Substitutions in an antibody Fv against an Acidobacteriota antibiotic biosynthesis monooxygenase

A helical phenylalanine, touched by both antibody chains, marked this site on the target, an antibiotic biosynthesis monooxygenase from Acidobacteriota. All structures and outcomes here are model predictions, untested by experiment.

Target: MCKKDTTQLVCIAEFFALNGKEQELLAVLHSLMGPTHKEPGCLRYELNQDCDDPRRITFVEKWKDRDAFDQHCATSYIKNFFDHVRPTFVERFEVKLYWEVLS

Starting Fv, numbered sequentially along each chain: VH: QVQLQETGGGLVQPGASMKLSCKASGFSLSNYDLYWVRQRPGQGLEWVAWIDSEDDETDYNDKVKGRATITRDTSSNTAYLQMSSLTSEDTAVYYCARWGLFNDYWGQGTTVTVSS VL: DIVLTQTPLTLPVSPGQRATISCRASQSLQDGNSLYVQWYQQKPGQPPKLLVYWGTNLASGVPARFSGSGSGTDFTLTIHPVEPEDFATYFCQQRRPDLLTFGGGTKLEIK

The predicted pose of the binder on its target:
Amino acid sequence: MCKKDTTQLVCIAEFFALNGKEQELLAVLHSLMGPTHKEPGCLRYELNQDCDDPRRITFVEKWKDRDAFDQHCATSYIKNFFDHVRPTFVERFEVKLYWEVLS
Amino acid sequence: QVQLQETGGGLVQPGASMKLSCKASGFSLSNYDLYWVRQRPGQGLEWVAWIDSEDDETDYNDKVKGRATITRDTSSNTAYLQMSSLTSEDTAVYYCARWGLFNDYWGQGTTVTVSS
Amino acid sequence: DIVLTQTPLTLPVSPGQRATISCRASQSLQDGNSLYVQWYQQKPGQPPKLLVYWGTNLASGVPARFSGSGSGTDFTLTIHPVEPEDFATYFCQQRRPDLLTFGGGTKLEIK
């Protein structure tokens, strides 16, 4: 079991695209990277597409602490994506948080 | 650690006013939408008021419009709910909450009792 | 305003069994593939705790025995297997930005 005394937070956000919307979803998610990389608490924000299923797209993220992640989620561009843009492109999604296990 | 602490409840007379406080710690109130929810004895949950983090726009449940005001003071990291013309229908536990896309955080609540 | 009607009002179950709680909305809470429904757990003397957001997504720290489902006007929270710590009151909520209406609640009781 990882120790809970690390402050850095890993997020894996998985999006499953609506059929035929894979490229559009990828472009929309890519557009979030620029603003996110400018956030002071963002340590990693990487967009990935499944090697076998192009509809499965993930962000692998690392944040300075929980507050950095929460502030990211409170930005206008993330709120706008989830509330207004996402319904057009995403069938389902999952957001999971992890403490980084250090060596 | 994110924490919200409500204070200002107690016994009040019908027709009086109240002002509830919600002290935040572990985060800055300026970054998050906040709202108040109340729960009348033995009943369900009812939202009361909302304040937007970006422009401080507010919205209210119709039952309290015109007599309720939600505000926040970022210098003290405290949000407020002020209500006037209280009636027995306003007797409830009042919760302050921080809105989030994937989470919210709630205080423990403060009890307001409106009776003679 | 959207009215959320929860059934049953009280649900007696034994630990280890399945509990199914329903929420029906007076208007559709579905827009495309988005379900504008959340589920909360509340234990006596405590604030509500978010369990499920956008209809099917588990909040952080919520065990996999909880699941949300539904479409249109009909939504379900399922608990399987029920554990002793799950005896509580459960509320559905609509998540539309300008209205945060809650259902009346379902009390999950030990049988």

That phenylalanine, target F82, met heavy-chain L101 and F102 and light-chain W54. The heavy chain mainly covered the target's helices, while light-chain CDR-L2 lay against strand residue F93. Each design was made from the best so far, called the parent.

1. The heavy-chain N31->Y variant was predicted to associate more readily than the parent. In CDR-H1, the asparagine had only grazed target Q71 and A74, whereas the tyrosine packed against Q71. Its broad ring probably covered more of the helix surface than a short amide could. The substitution was carried forward.

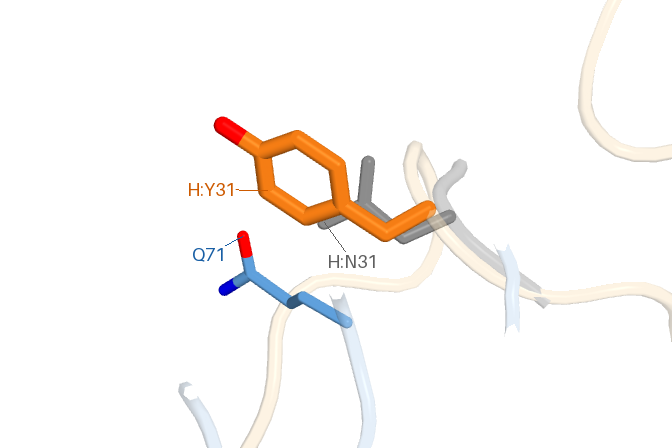
Heavy-chain N31->Y beside target Q71, with the old side chain gray, the new one orange and the target blue. Here and below, any dashes link polar atoms that lie close in one sampled model; a bond that most other predictions lack is treated as absent in the text.

2. The binder with heavy-chain G26->V/Y32->L/D33->L/Y105->D was predicted to underperform the parent severely, and could not be placed reliably. Heavy-chain Y32 had hydrogen-bonded to target D67 and rested on D70, Q71 and A74, while heavy-chain D33 had paired with target K79. Leucines can supply neither polar interaction, a plausible cost, although the two peripheral substitutions may also have contributed.

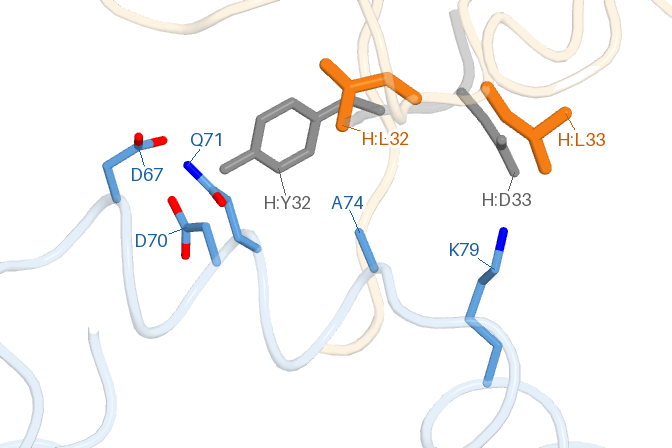
Heavy-chain Y32->L/D33->L overlaid on the parent's pose, with target D67, D70, Q71, A74 and K79.

3. For heavy-chain Y32->F/N103->D with light-chain N33->S/S34->A, predicted binding was higher, and all four were kept. Heavy-chain F32 retained the ring packing without tyrosine's hydrogen bonds, and D103 in CDR-H3 gained a salt bridge to target R66 despite lying near the like-charged target D70. In CDR-L1, S33 hydrogen-bonded to the target backbone at P87 and V90, while light-chain A34 gave up a bond to target R86 but stayed against P87. The new polar contacts may have outweighed those lost, but no substitution was tested alone.

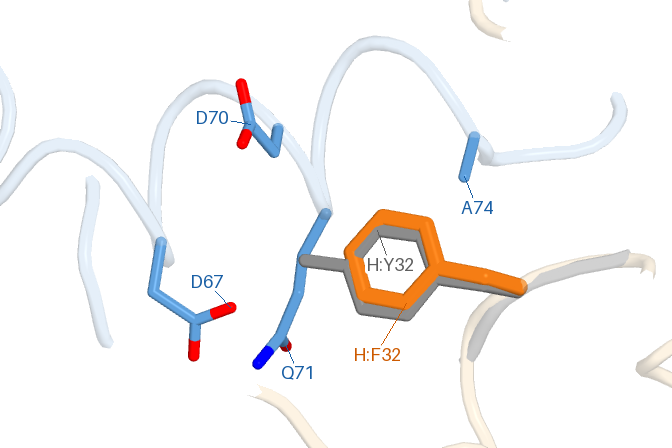
Heavy-chain Y32->F beside target D67, D70, Q71 and A74.

4. The variant with heavy-chain F32->T/F102->M and light-chain S33->Y/N57->V was predicted to associate far less readily than the parent. Heavy-chain M102 reached target L97 but lacked the ring's contacts with C73, F82 and F93. The light-chain replacements lost hydrogen bonds to the target backbone at P87, V90 and F93. The pose shifted and the salt bridges to target R66 and D70 disappeared, which new bonds to Q71, S76 and K79 apparently could not offset.

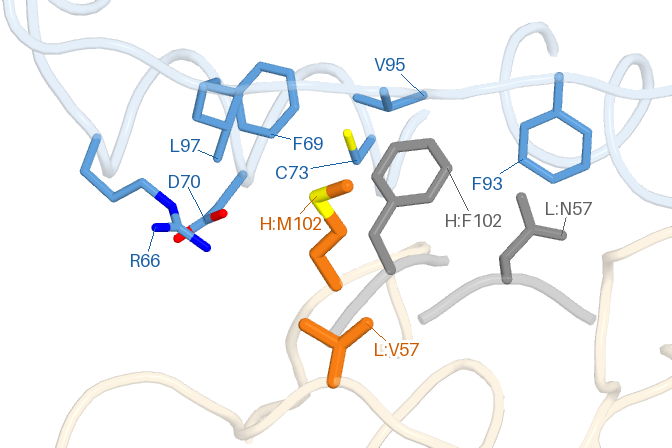
Heavy-chain F102->M and light-chain N57->V among target F69, C73, F93, V95 and L97.

5. The binder with heavy-chain E54->K/L101->R/D103->N and light-chain N57->T fell far short of the parent in the model, with no dependable pose. Arginine put a charge where leucine had fitted against target C73, K79 and F82, and asparagine removed the charge paired with target R66. All three heavy-chain substitutions made the binder more positive, which may have been unwelcome near target R66 and K79.

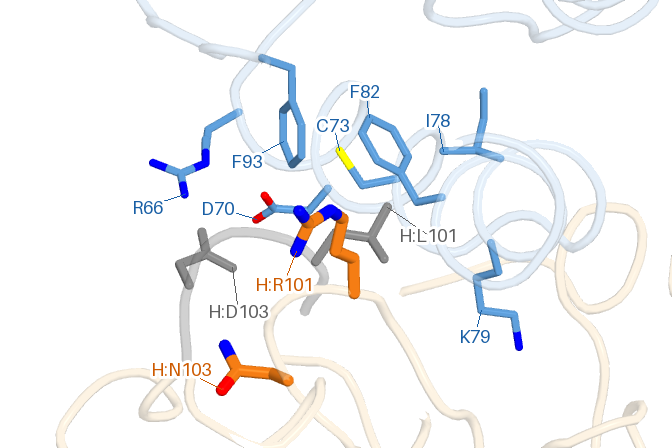
Heavy-chain L101->R/D103->N with target R66, D70, C73, K79 and F82.

6. For heavy-chain Y31->K/L101->K/F102->W with light-chain S33->D, computed binding was much lower. Heavy-chain K31 and W102 kept their predecessors' partners, but K101 exchanged packing on target C73, K79 and F82 for a salt bridge to D83. Light-chain D33 bonded to target E91 in place of P87 and V90, and light-chain N57 let go of target F93. The added ion pairs, including heavy-chain D52 with target K79, seemed poor compensation for the lost fit.

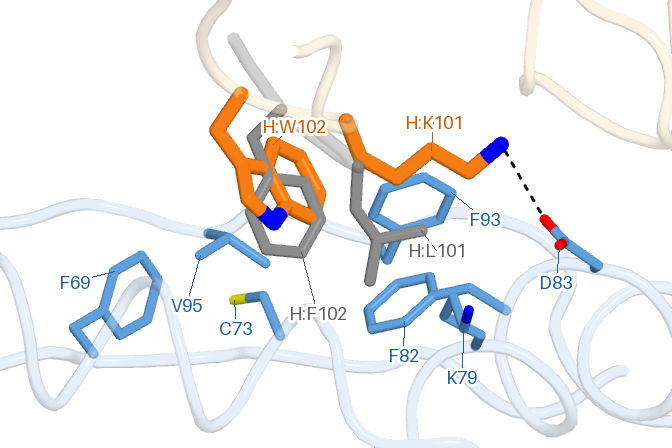
Heavy-chain L101->K/F102->W among target F69, C73, F82, D83 and F93.

7. The variant with heavy-chain F32->Y and light-chain G32->V/Y36->S/N57->V was expected to associate far less readily than the parent, and its placement was uncertain. Light-chain Y36 and N57 had hydrogen-bonded to the target backbone at D83 and F93, respectively. Serine has much less reach, and valine has no polar side-chain group. Since heavy-chain Y32 had been accommodated earlier, the light-chain substitutions were the likelier cause.

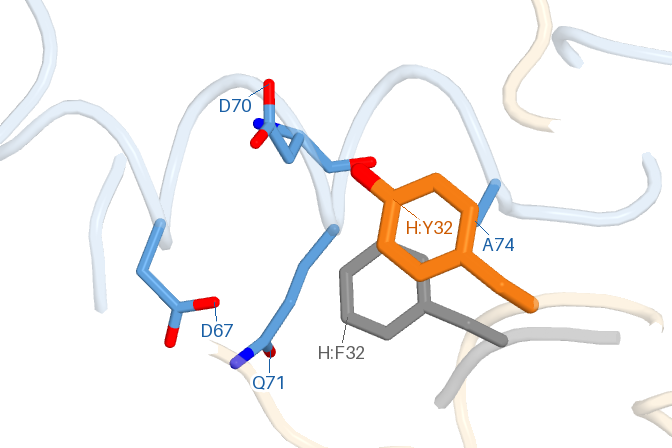
Heavy-chain F32->Y overlaid on the parent's pose, with target D67, D70, Q71 and A74.

8. The binder with heavy-chain Y31->S/L101->H and light-chain Y36->R/P97->A was predicted to trail the parent by a wide margin. Heavy-chain S31 no longer packed against target Q71, and heavy-chain H101 lost target C73 while hydrogen-bonding to D83. Light-chain R36 paired with target D83 but also approached the positive R86, and light-chain A97 lost target H84. Trading packing for polar contacts again appeared costly.

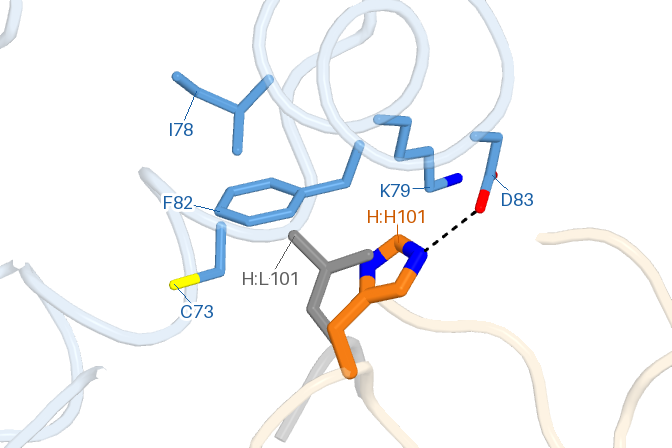
Heavy-chain L101->H among target C73, I78, K79, F82 and D83.

9. For heavy-chain D52->S with light-chain D31->K/P97->T, predicted binding dropped sharply, leaving no trustworthy pose. Heavy-chain D52 had made no lasting contact, light-chain D31 had only brushed target P87, and light-chain P97 had rested on target H84. These modest contacts explained little, though the charge reversal in CDR-L1 was a reasonable suspect.

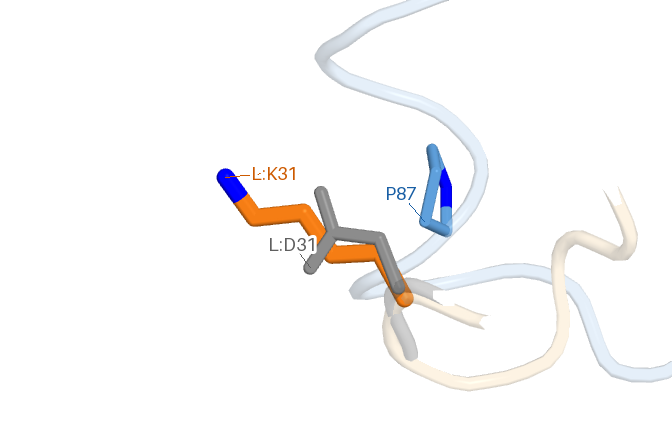
Light-chain D31->K overlaid on the parent's pose near target P87.

10. The heavy-chain R98->L variant was predicted to associate far less readily than the parent. Arginine at the base of CDR-H3 had formed a salt bridge with target D70, whereas leucine found no stable partner. The bridge between heavy-chain D33 and target K79 vanished too. As a lone substitution, this was good evidence that arginine's charge and reach helped hold the heavy chain against the helix.

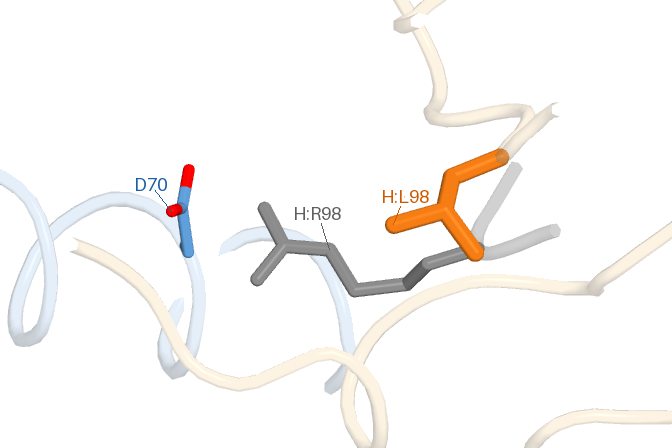
Heavy-chain R98->L beside target D70.

11. The binder with light-chain P97->T/D98->T/L100->R was predicted to outbind the parent and replaced it. None of the new CDR-L3 residues touched the target consistently, and the proline's contact with target H84 was lost. However, the unchanged light-chain R95 gained a salt bridge to target D83. The benefit was probably indirect, with altered loop shape or charge positioning that arginine.

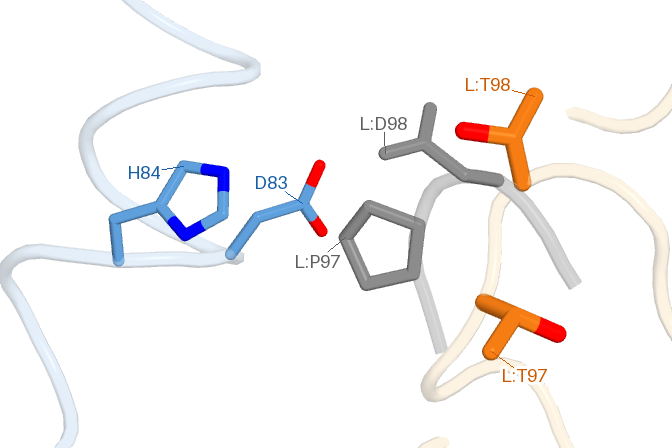
Light-chain P97->T/D98->T with target D83 and H84.

12. For heavy-chain L101->Y/F102->M with light-chain Y53->L/N57->R, modelled binding was far lower, and no convincing pose emerged. Heavy-chain L101 had nestled among target C73, I78, K79 and F82, and the other three residues had all contacted target F93. Enlarging the leucine while removing two aromatic rings and a hydrogen-bonding amide likely disrupted the hydrophobic centre of the interface.

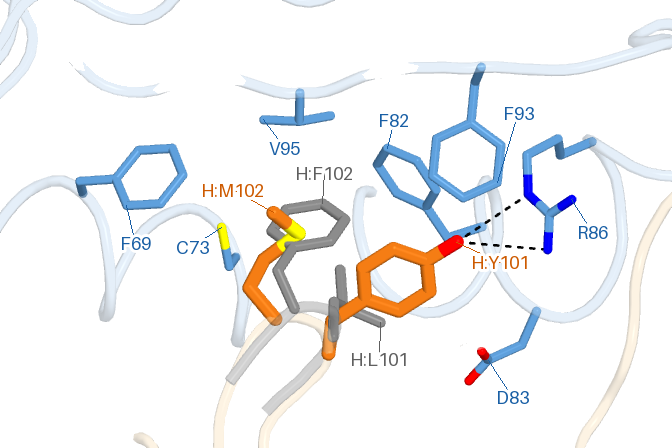
Heavy-chain L101->Y/F102->M among target F69, C73, F82, F93 and V95.

13. The variant with heavy-chain D104->A and light-chain D31->K/V37->I was computed to associate much less readily than the parent, with its position unresolved. Neither heavy-chain D104 nor light-chain V37 had held a target contact, although either could have supported its loop. The charge reversal near target P87 was shared with design 9, which strengthened the suspicion against it.

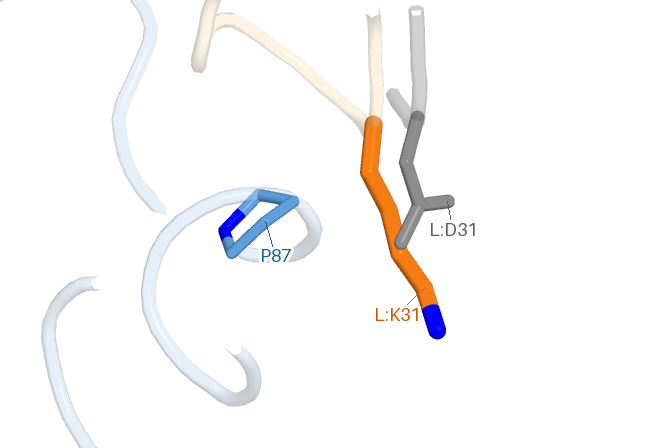
Light-chain D31->K superimposed on the parent's pose beside target P87.

14. The binder with light-chain D31->K alone greatly underperformed the parent in the prediction and had no reliable pose. This substitution was therefore enough to do the damage, though the aspartate's faint contact with target P87 did not explain why. Repulsion from nearby target R86 or a change in CDR-L1 shape was possible.

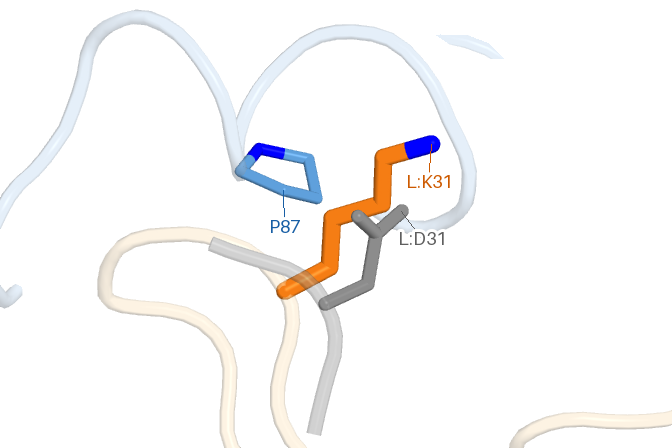
Target P87 with light-chain D31->K, placed in the parent's pose.

15. For heavy-chain Y31->H/S53->G/D104->A with light-chain D31->R, expected binding was far lower, and the complex could not be modelled with confidence. Of the heavy-chain residues replaced, only Y31 had a regular partner, target Q71. Arginine at light-chain position 31 plausibly behaved like lysine, but the accompanying substitutions prevented a firm assignment.

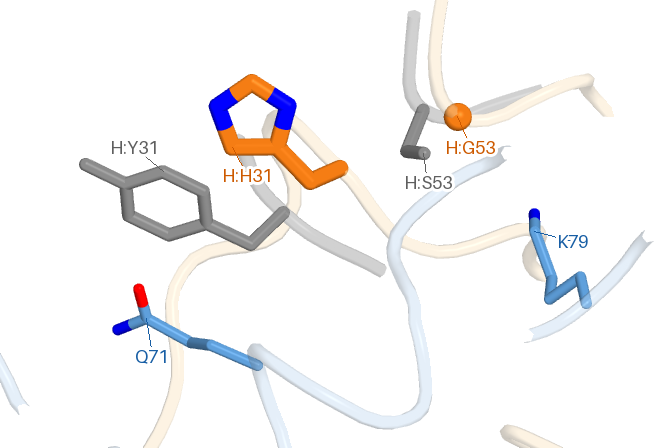
Heavy-chain Y31->H/S53->G overlaid on the parent's pose, with target Q71 and K79.

16. The heavy-chain F27->R/F32->H/D103->W variant was predicted to associate less readily than the parent. Heavy-chain R27 gained a salt bridge to target D67, while heavy-chain H32 lost target Q71. The tryptophan packed against target R66, F69 and L97 and hydrogen-bonded to D70, but surrendered the ion pair with R66. Heavy-chain F102 lost target F69, perhaps crowded by its larger neighbour, and light-chain R95 lost target D83. The new contacts apparently came at the expense of better ones.

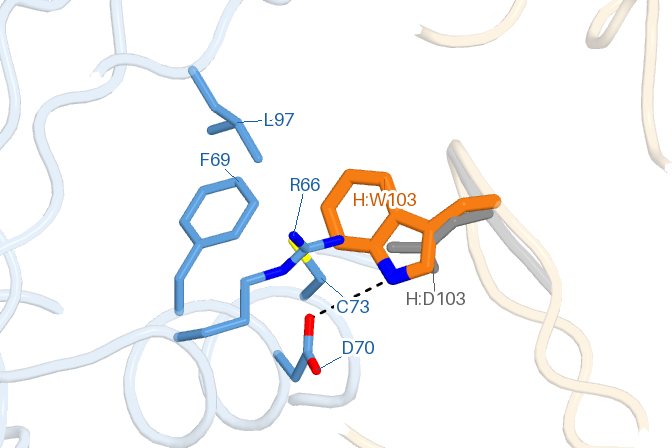
Heavy-chain D103->W among target R66, F69, D70, C73 and L97.

17. The binder with heavy-chain R98->P/Y105->R and light-chain D31->S/A34->R was predicted to fall far below the parent, without a credible pose. Proline removed the arginine paired with target D70, which might have sufficed given design 10. Light-chain R34 also introduced bulk and positive charge where alanine had sat against target P87, next to R86.

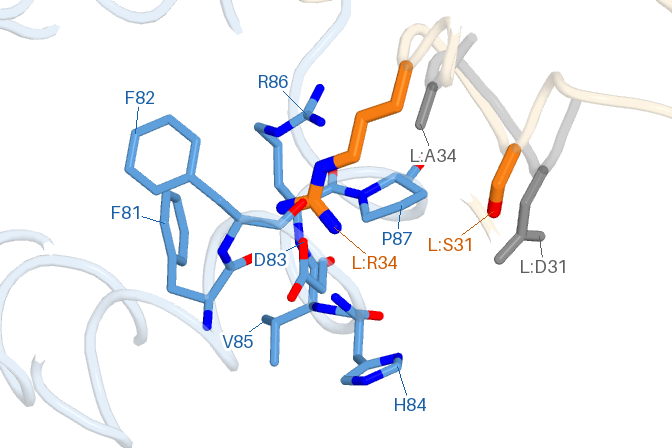
Light-chain D31->S/A34->R overlaid on the parent's pose, with target F82, D83, R86 and P87.

18. For heavy-chain L29->I, predicted binding was about steady. Neither side chain at this CDR-H1 position made a persistent target contact, and swapping hydrophobic isomers presumably disturbed the loop little. The parent was retained.

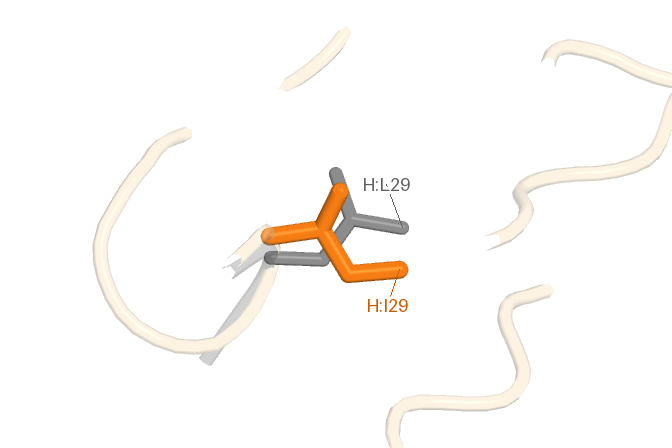
Heavy-chain L29->I, with no target residue close enough to draw.

The best overall was design 11, predicted to bind far better than the starting Fv, with a confidently modelled interface. It combined heavy-chain N31->Y/Y32->F/N103->D with light-chain N33->S/S34->A/P97->T/D98->T/L100->R.

Final Fv: VH: QVQLQETGGGLVQPGASMKLSCKASGFSLSYFDLYWVRQRPGQGLEWVAWIDSEDDETDYNDKVKGRATITRDTSSNTAYLQMSSLTSEDTAVYYCARWGLFDDYWGQGTTVTVSS VL: DIVLTQTPLTLPVSPGQRATISCRASQSLQDGSALYVQWYQQKPGQPPKLLVYWGTNLASGVPARFSGSGSGTDFTLTIHPVEPEDFATYFCQQRRTTLRTFGGGTKLEIK

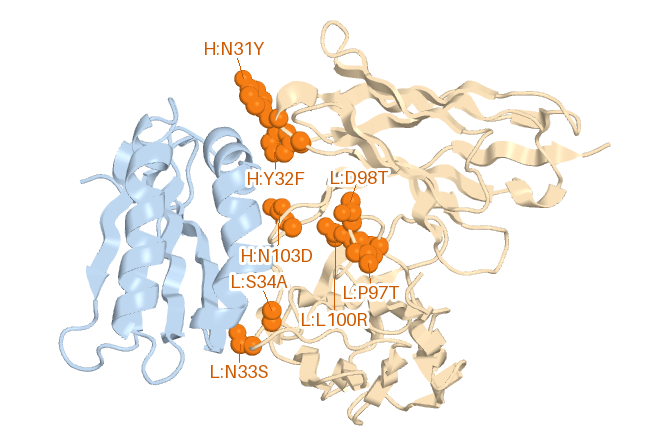
The final complex, with the target pale blue, the binder pale orange and side chains that differ from the start as orange spheres.

For this target, the predictions favored a hydrophobic centre: heavy-chain L101 against target C73, I78, K79 and F82, heavy-chain F102 against target F69, F82, F93 and V95, and light-chain Y53 and W54 against target F93. Around it they favored matched charges, with heavy-chain R98 facing target D70, heavy-chain D103 facing target R66, and light-chain R95 facing target D83. Aromatic rings at heavy-chain 31 and 32 covered the helix around target Q71, while the polar light-chain S33, Y36 and N57 bonded to the target backbone.

The clearest things to avoid, each tested alone, were leucine in place of heavy-chain R98 and lysine in place of light-chain D31. Combined substitutions also argued, less directly, against polar or charged residues at heavy-chain 101, replacing heavy-chain F102 or light-chain N57, and gaining salt bridges at the cost of central packing.